# Mutating a nanobody against an Acidobacteriota methyltransferase

The target was a methyltransferase from an Acidobacteriota bacterium, possibly a single domain of it: MNEKNGFTTPIRDLKIEAVLSRLHAAADAQEEEAELAARPSNLKNTQWGPDFLKDKMIPIHREQGAFLYLLARSIRAKTIIEFGTSHGLSTIYLAAAIRDNGTGGQVIGTEFVAEKMAHAQRNLEQSGLARFARIREGDARQTLRDLPDGIDMCLMDGFPPYSLEVFRLIAPRLRKGAIVVVDGTETLREPQADFLAYLTDPANGFRYTELSIGDGTGLAVKDA

The starting binder was a 119-residue nanobody, numbered here sequentially along its chain: QVKLQESGGGLVQPGGSLRLSCASSVPVSNLYYMGWYRQAPGKQRELVAGIRNRRRIRYADSVKGRFTISRDDAKNTVFLQMNSLTTEDTAVYYCNAIEIGVDSMTRYWGQGTQVTVSS

Modelled complex:
């Protein structure tokens, strides 16, 4: 297993890898802080609401990032949709693939929180990838209503209870053979169970499987 | 509702070992997080060891090298192997889990199991 600070990727770009290393380390530190801060003063169960989740980073793992990059490269993706830009970690992997494909395309991301979007833009600039991504600010259920046709790939990595509604906006714009990647199929299954059921229902035109990488990764191809 | 049941606590001499078990009423593979926390009299509950999914394990500095957390998905159980125990390890040990639901994150705690390290 790779150490946190001994970070290499299939991208093999030192500027990009420096930014990715910092972002992965920040995510690891956030997780540690949350574990250390778990403090019921009594023994009662604790529940968080969706506003708590919207303010927290649940990032992809390093191996998922490498997977996303190589997948986007393998299909020579031109247009990629990302639900859940956050601080731009997965966005950087996808934008690097767009750059290296040389297709003249872009990642279209979305982020509800203006401060997170601003961080994502800065991270893209620091990695030299800003021209390969466009992040739409706001609720993806609104900001993704105007999409190009022929989308090659989408990453579903946002607030899981919104996933099906958001995906219904994206699905009509996917080209035949487009790839759908879903994060959190193991640890975030319940909050997106309706979306996962949608992808597995043969009437909806996808071929779907799950991979044991990261927090569980769903992979689908639009069959028709 | 996730139910967590700890077992394996007891009285042990300094330098001894104990193995704690935490059985879950739901598949542990579907839980976002499981961990062991402990609370000594007069102190706040503190992290001992945590495991997130199958791949991320963290230990408190005070137990590194002596304690091992592990997960058995087939048994829906998380274990804490405690070696080289000292009197400072005396505490009630609590199992903890996080389940992420449709619009909330719920933390569950077990009832606790007493570990007493004394001559």
């Amino acid at each position: 297993m790779n150490e946190k600070n001994g970070f290499t990727t299939p991208i093999r770009d030192l500027k990009i890898e420096a930014v990715l290393s910092r972002l992965h380390a920040a995510a690891d530190a956030q997780e540690e802080e949350a574990e250390l801060a778990a403090r019921p003063s009594n023994l009662k169960n604790t529940q968080w609401g969706p506003d708590f989740l919207k303010d927290k980073m649940i990032p992809i793992h390093r191996e998922q990032g490498a997977f996303l990059y190589l997948l986007a490269r393998s299909i020579r993706a031109k247009t990629i949709i990302e639900f859940g830009t956050s601080h731009g970690l997965s966005t950087i992997y996808l934008a690097a693939a767009i750059r290296d494909n040389g297709t003249g395309g872009q990642v279209i991301g979305t982020e509800f929180v203006a401060e997170k979007m601003a961080h994502a833009q800065r991270n893209l600039e620091q990695s030299g990838l800003a021209r390969f991504a466009r992040i739409r600010e706001g609720d993806a259920r609104q900001t993704l209503r105007d999409l190009p046709d022929g989308i090659d790939m989408c990453l579903m990595d946002g607030f899981p209870p919104y996933s099906l509604e958001v995906f219904r906006l994206i699905a009509p714009r996917l080209r035949k053979g487009a790839i759908v990647v879903v994060d959190g199929t193991e640890t975030l299954r319940e909050p997106q169970a309706d979306f996962l059921a949608y992808l597995t229902d043969p009437a909806n035109g996808f071929r779907y499987t799950e991979l044991s990488i990261g927090d569980g990764t769903g992979l689908a191809v639009k069959d028709a | 509702q996730v139910k967590l049941q700890e077992s394996g606590g007891g009285l042990v001499q300094p330098g001894g070992s104990l193995r704690l078990s935490c059985a879950s009423s739901v598949p542990v593979s579907n839980l976002y997080y499981m961990g062991w926390y402990r609370q000594a009299p007069g102190k706040q509950r503190e992290l001992v060891a945590g495991i997130r999914n199958r791949r991320r394990i963290r230990y408190a500095d005070s137990v590194k090298g002596r304690f091992t957390i592990s997960r058995d998905d087939a048994k829906n159980t998380v274990f804490l192997q405690m070696n080289s125990l000292t009197t400072e390890d005396t505490a009630v040990y609590y199992c903890n889990a996080i389940e992420i639901g449709v619009d909330s994150m719920t933390r569950y705690w077990g009832q606790g199991t007493q570990v007493t390290v004394s001559s």

The site was rich in acidic residues. A helical stretch of the target presented E31, E32 and E35, and nearby loops supplied A38 to W48, E186 to P191 and S212 to G216. At the start, arginines in the binder's CDR2 paired with target glutamates, while framework residues lay against the target's E35, L36, A38 and P40. All structures and mutation effects described here were computed, and none was measured.

## 1. Position 107 in CDR3

Modelling of R to S at position 107 placed the candidate far below the running best, then the starting design. The arginine had only grazed the target's A38, yet with serine no reliable binding pose emerged. So light a contact did not explain so large a loss.

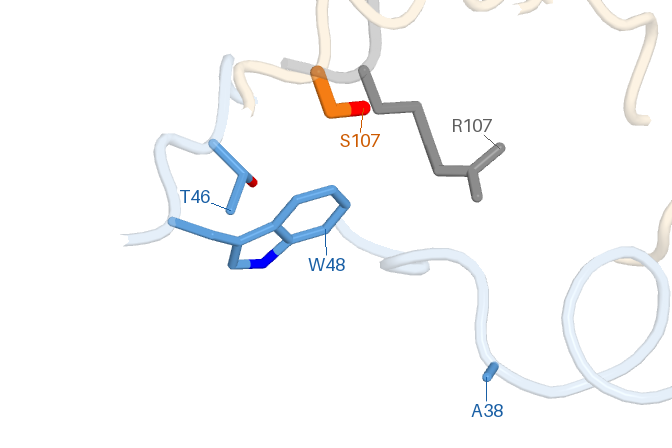
R to S at position 107, with the old side chain in gray, the new one in orange and target residues A38, T46 and W48 in blue. In every panel, a dashed line is a polar contact in that particular model; the text follows the consensus of the predictions, so the two can differ.

## 2. Position 106 in CDR3

Against the running best, the variant with T to S at position 106 lost on predicted affinity. Threonine had no consistent partner, and serine merely brushed the target's T46 and Q47. Contacts gained elsewhere, including the binder's W109 against the target's L43, did not compensate. Threonine's extra methyl group may have helped shape the loop.

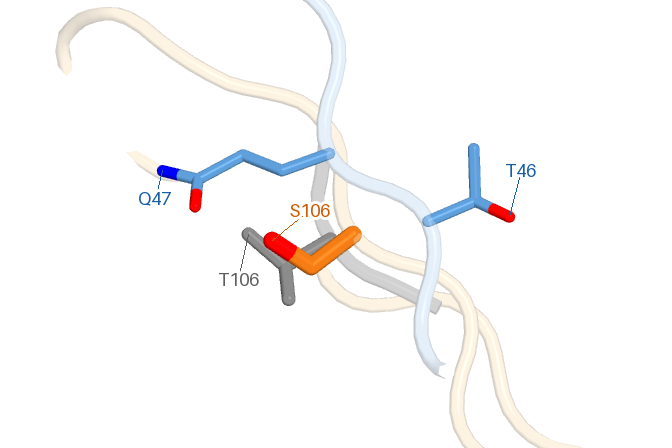
T to S at position 106, beside target residues T46 and Q47.

## 3. Position 99 in CDR3

For E to K at position 99, the computed strength of binding grew. The glutamate had made no lasting contact, whereas lysine formed a salt bridge with the target's E190. Reversing the charge probably turned an unfavorable neighbor of this acidic loop into a partner. K99 was carried forward.

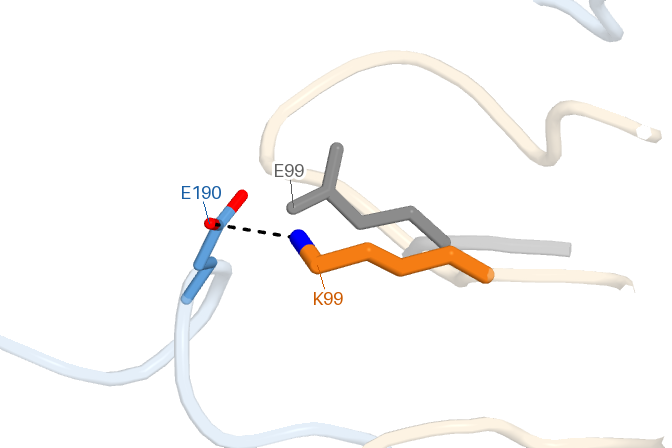
E to K at position 99, beside target residue E190.

## 4. Position 58 in CDR2

With R to K at position 58, the binder was expected to bind about as tightly. Arginine had packed against the target's E32 and formed salt bridges with E32 and E35. Lysine kept only the packing, while the binder's Y37 and R56 gained contacts with the target's R39 and E31. The bridges therefore seemed dispensable, though the running best retained R58.

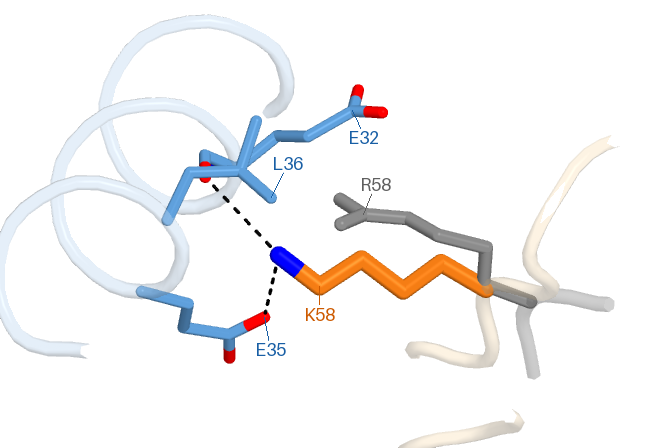
R to K at position 58, near target residues E32, E35 and L36.

## 5. Position 54 in CDR2

Modelling put R to N at position 54 below the running best. Arginine had formed a salt bridge with the target's E186, rested on S212 and hydrogen-bonded to the G214 backbone. Asparagine instead lay against H61 and G214, with a backbone hydrogen bond to D215. The shorter, neutral residue apparently could not replace a side chain that spanned two target loops.

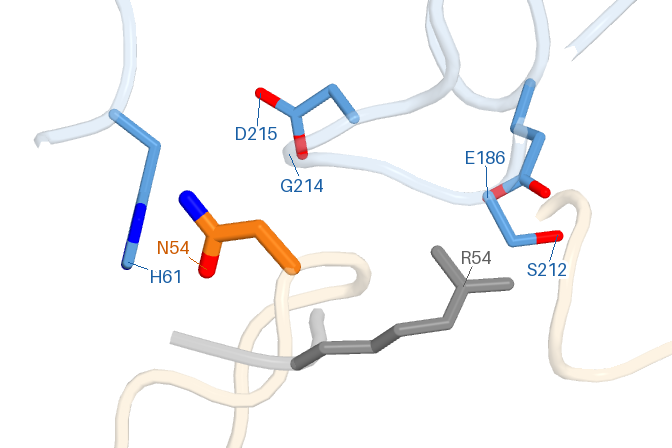
R to N at position 54, among target residues H61, E186, S212, G214 and D215.

## 6. Position 29 in CDR1

The variant with S to I at position 29 beat the running best on predicted affinity. Serine had scarcely reached the target's E186 and T187. Isoleucine packed against E186, and the binder's neighboring N30 gained a hydrogen bond to the E186 backbone. A glutamate has methylene groups as well as a charge, and the larger nonpolar side chain plausibly used that surface. I29 joined K99 in the running best.

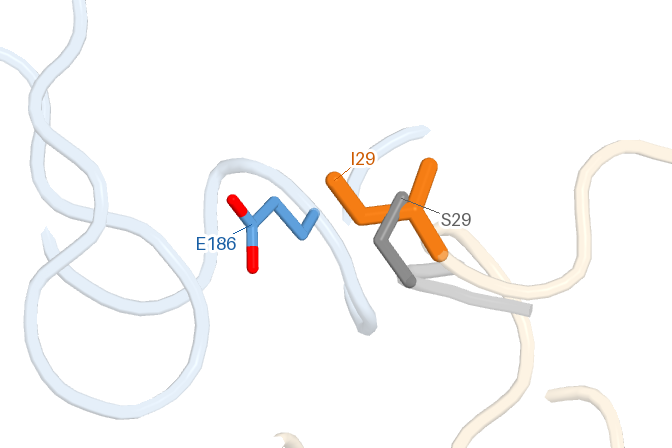
S to I at position 29, beside target residue E186.

## 7. Position 103 in CDR3

With D to T at position 103, the computed strength of binding persisted. Aspartate had rested on the target's P50, while threonine only skimmed W48, G49 and P50. The binder's Y37 meanwhile gained a backbone hydrogen bond to the target's E35 and packing against A38. Removing this negative charge brought no net benefit, and D103 stayed.

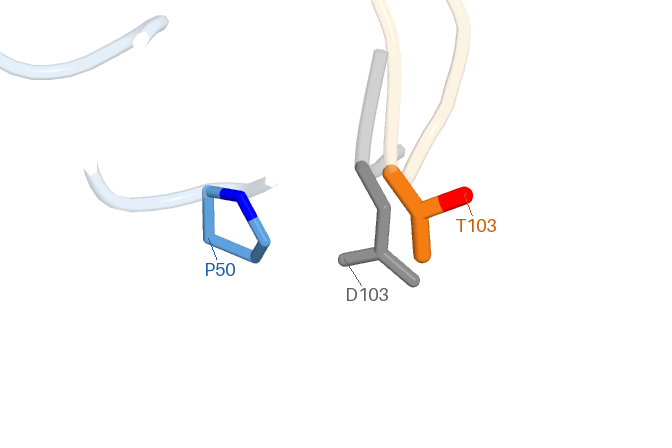
D to T at position 103, beside target residue P50.

## 8. Position 58 in CDR2

With R to W at position 58, the binder was expected to bind about as tightly as the running best. Tryptophan gave up arginine's salt bridge to the target's E32 but spread across E31, E32 and E35. CDR3 also rearranged its contacts, with I100, G101 and V102 engaging the target's W48 as M105 let go. As with lysine, packing seemed sufficient here, and R58 was again retained.

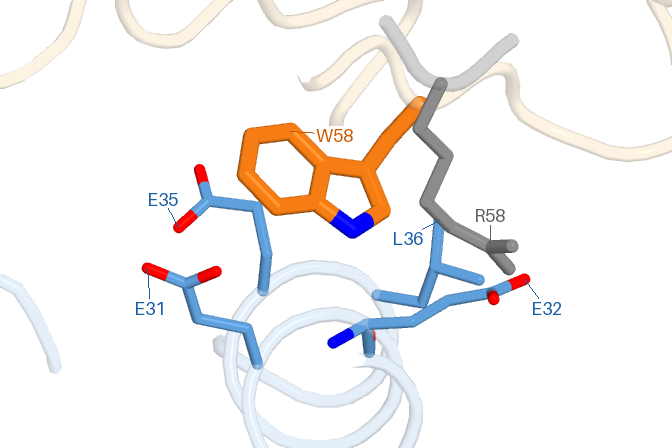
R to W at position 58, near target residues E31, E32, E35 and L36.

## 9. Position 30 in CDR1

The prediction for N to V at position 30 fell below the running best. Asparagine had hydrogen-bonded to the backbone of the target's E186. Valine, whose side chain has no polar group, made only glancing contact with E186 and T187. Loss of that bond was the likeliest cause.

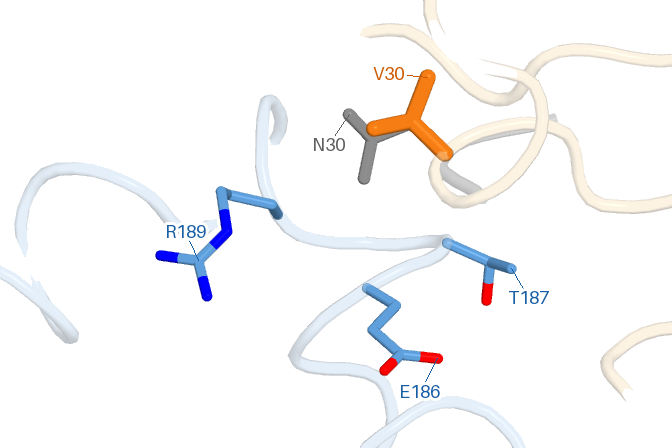
N to V at position 30, near target residues E186, T187 and R189.

## 10. Position 30 in CDR1

Against the running best, N to D at position 30 lost heavily on predicted affinity. Aspartate also lacked the bond to the target's E186 backbone and hardly met E186 or T187. It is nearly the same shape as asparagine, but its carboxylate cannot donate a hydrogen bond. A negative charge near E186 may explain why the penalty exceeded valine's.

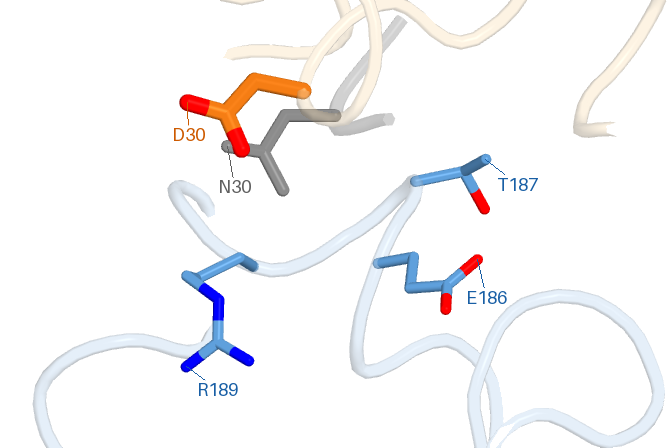
N to D at position 30, near target residues E186, T187 and R189.

## 11. Position 55 in CDR2

For R to N at position 55, the modelled strength of binding grew. Arginine had formed a salt bridge with the target's E63 in the starting design, but by now only grazed it, and asparagine found no stable partner.

Elsewhere, the binder's Y37 gained a hydrogen bond to the target's E35 backbone, R54 packed against G214 and I100 against W48. The binder's R45 and Y94 left the target's L43, and M105 lost its backbone bond to W48. The benefit was probably indirect, perhaps from relieving an arginine-crowded CDR2. N55 was carried forward.

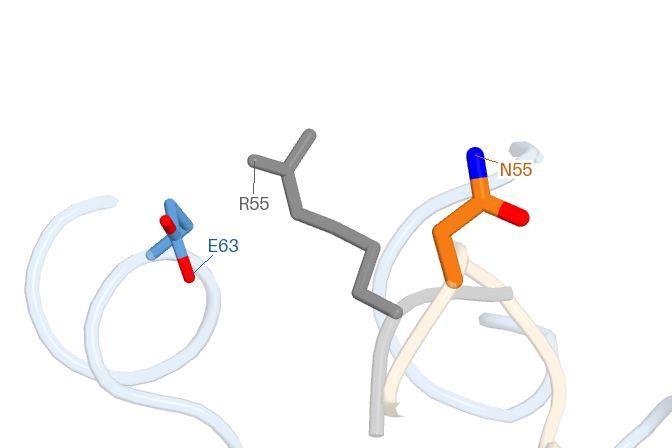
R to N at position 55, near target residue E63.

## 12. Position 30 in CDR1

With N to R at position 30, the binder was expected to bind less tightly. Arginine gave up the bond to the target's E186 backbone and lay against R189, bringing two positive charges together. The binder's N53 also traded its hydrogen bond to the target's E186 for one to H61. All three replacements of N30 had lost the same backbone bond, suggesting a specific need for the small, neutral amide.

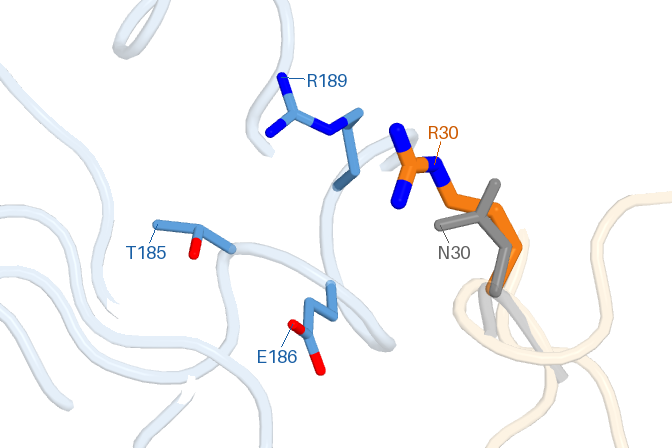
N to R at position 30, near target residues T185, E186 and R189.

## 13. Position 29 in CDR1

Modelling placed I to T at position 29 below the running best. Threonine, like the original serine, made only faint contact with the target's E186 and T187. The binder's N30 lost its bond to the E186 backbone, and R54 and I100 lost packing against the target's G214 and W48. Since threonine shares isoleucine's branching, nonpolar bulk was probably what mattered.

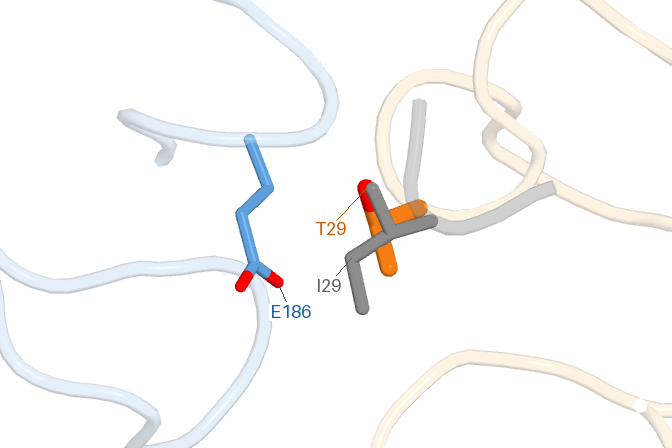
I to T at position 29, beside target residue E186.

## 14. Position 33 in CDR1

The variant with Y to L at position 33 tied with the running best on predicted affinity. Both side chains packed against the target's E35, so neither the ring nor the hydroxyl seemed essential. Y33 was kept.

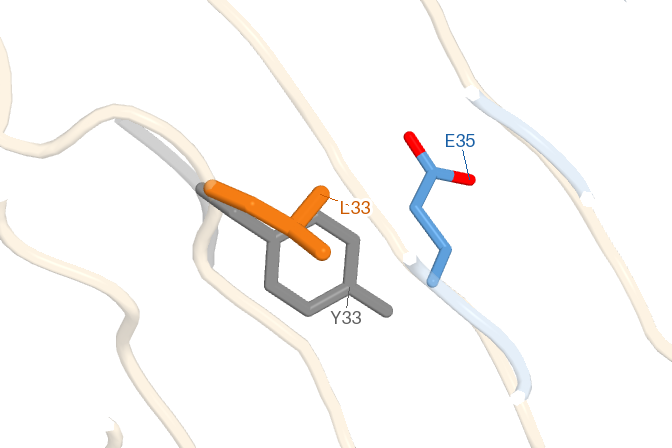
Y to L at position 33, beside target residue E35.

## The resulting design

The best design overall carried S to I at position 29, R to N at position 55 and E to K at position 99. It was predicted to bind far more tightly than the start, with a confidently modelled interface.

Its sequence was: QVKLQESGGGLVQPGGSLRLSCASSVPVINLYYMGWYRQAPGKQRELVAGIRNRNRIRYADSVKGRFTISRDDAKNTVFLQMNSLTTEDTAVYYCNAIKIGVDSMTRYWGQGTQVTVSS

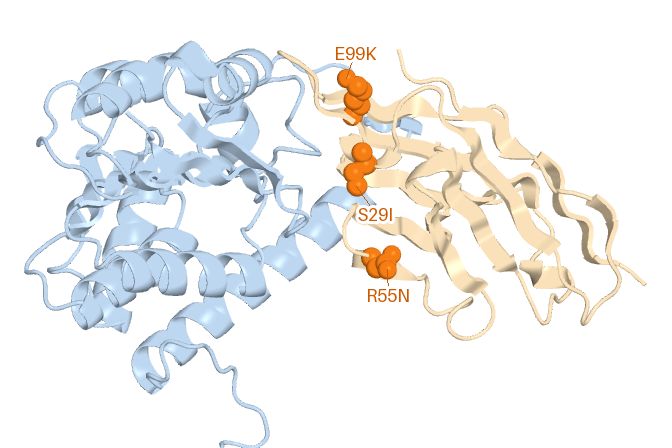
The final complex, with the target in pale blue, the binder in pale orange and the side chains that differ from the start as orange spheres.

## What this target wanted from a binder

The predictions favored a close fit around the target's E186 and E190. At E186 this meant nonpolar bulk at binder position 29, asparagine at 30 to bond to the backbone and arginine at 54 to pair with the carboxylate. E190 was better served by lysine than glutamate at 99.

They also favored keeping R107 and T106, which in the final model hydrogen-bonded to the target's A38 backbone and N45, respectively. The binder's R52 and R56 paired with the target's E31, and I100 packed against W48 and L188, though these positions were never varied. Positions 33 and 58 tolerated other side chains that preserved packing, and 103 accepted threonine.

The changes to avoid, on these predictions, were small polar residues at 29, valine or a charge of either sign at 30, asparagine at 54 and serine at 106 or 107. Despite the acidic surface, positive charge was not a general remedy: it was favored at 54 and 99, where it had a glutamate partner, while neutral asparagine did better at 55.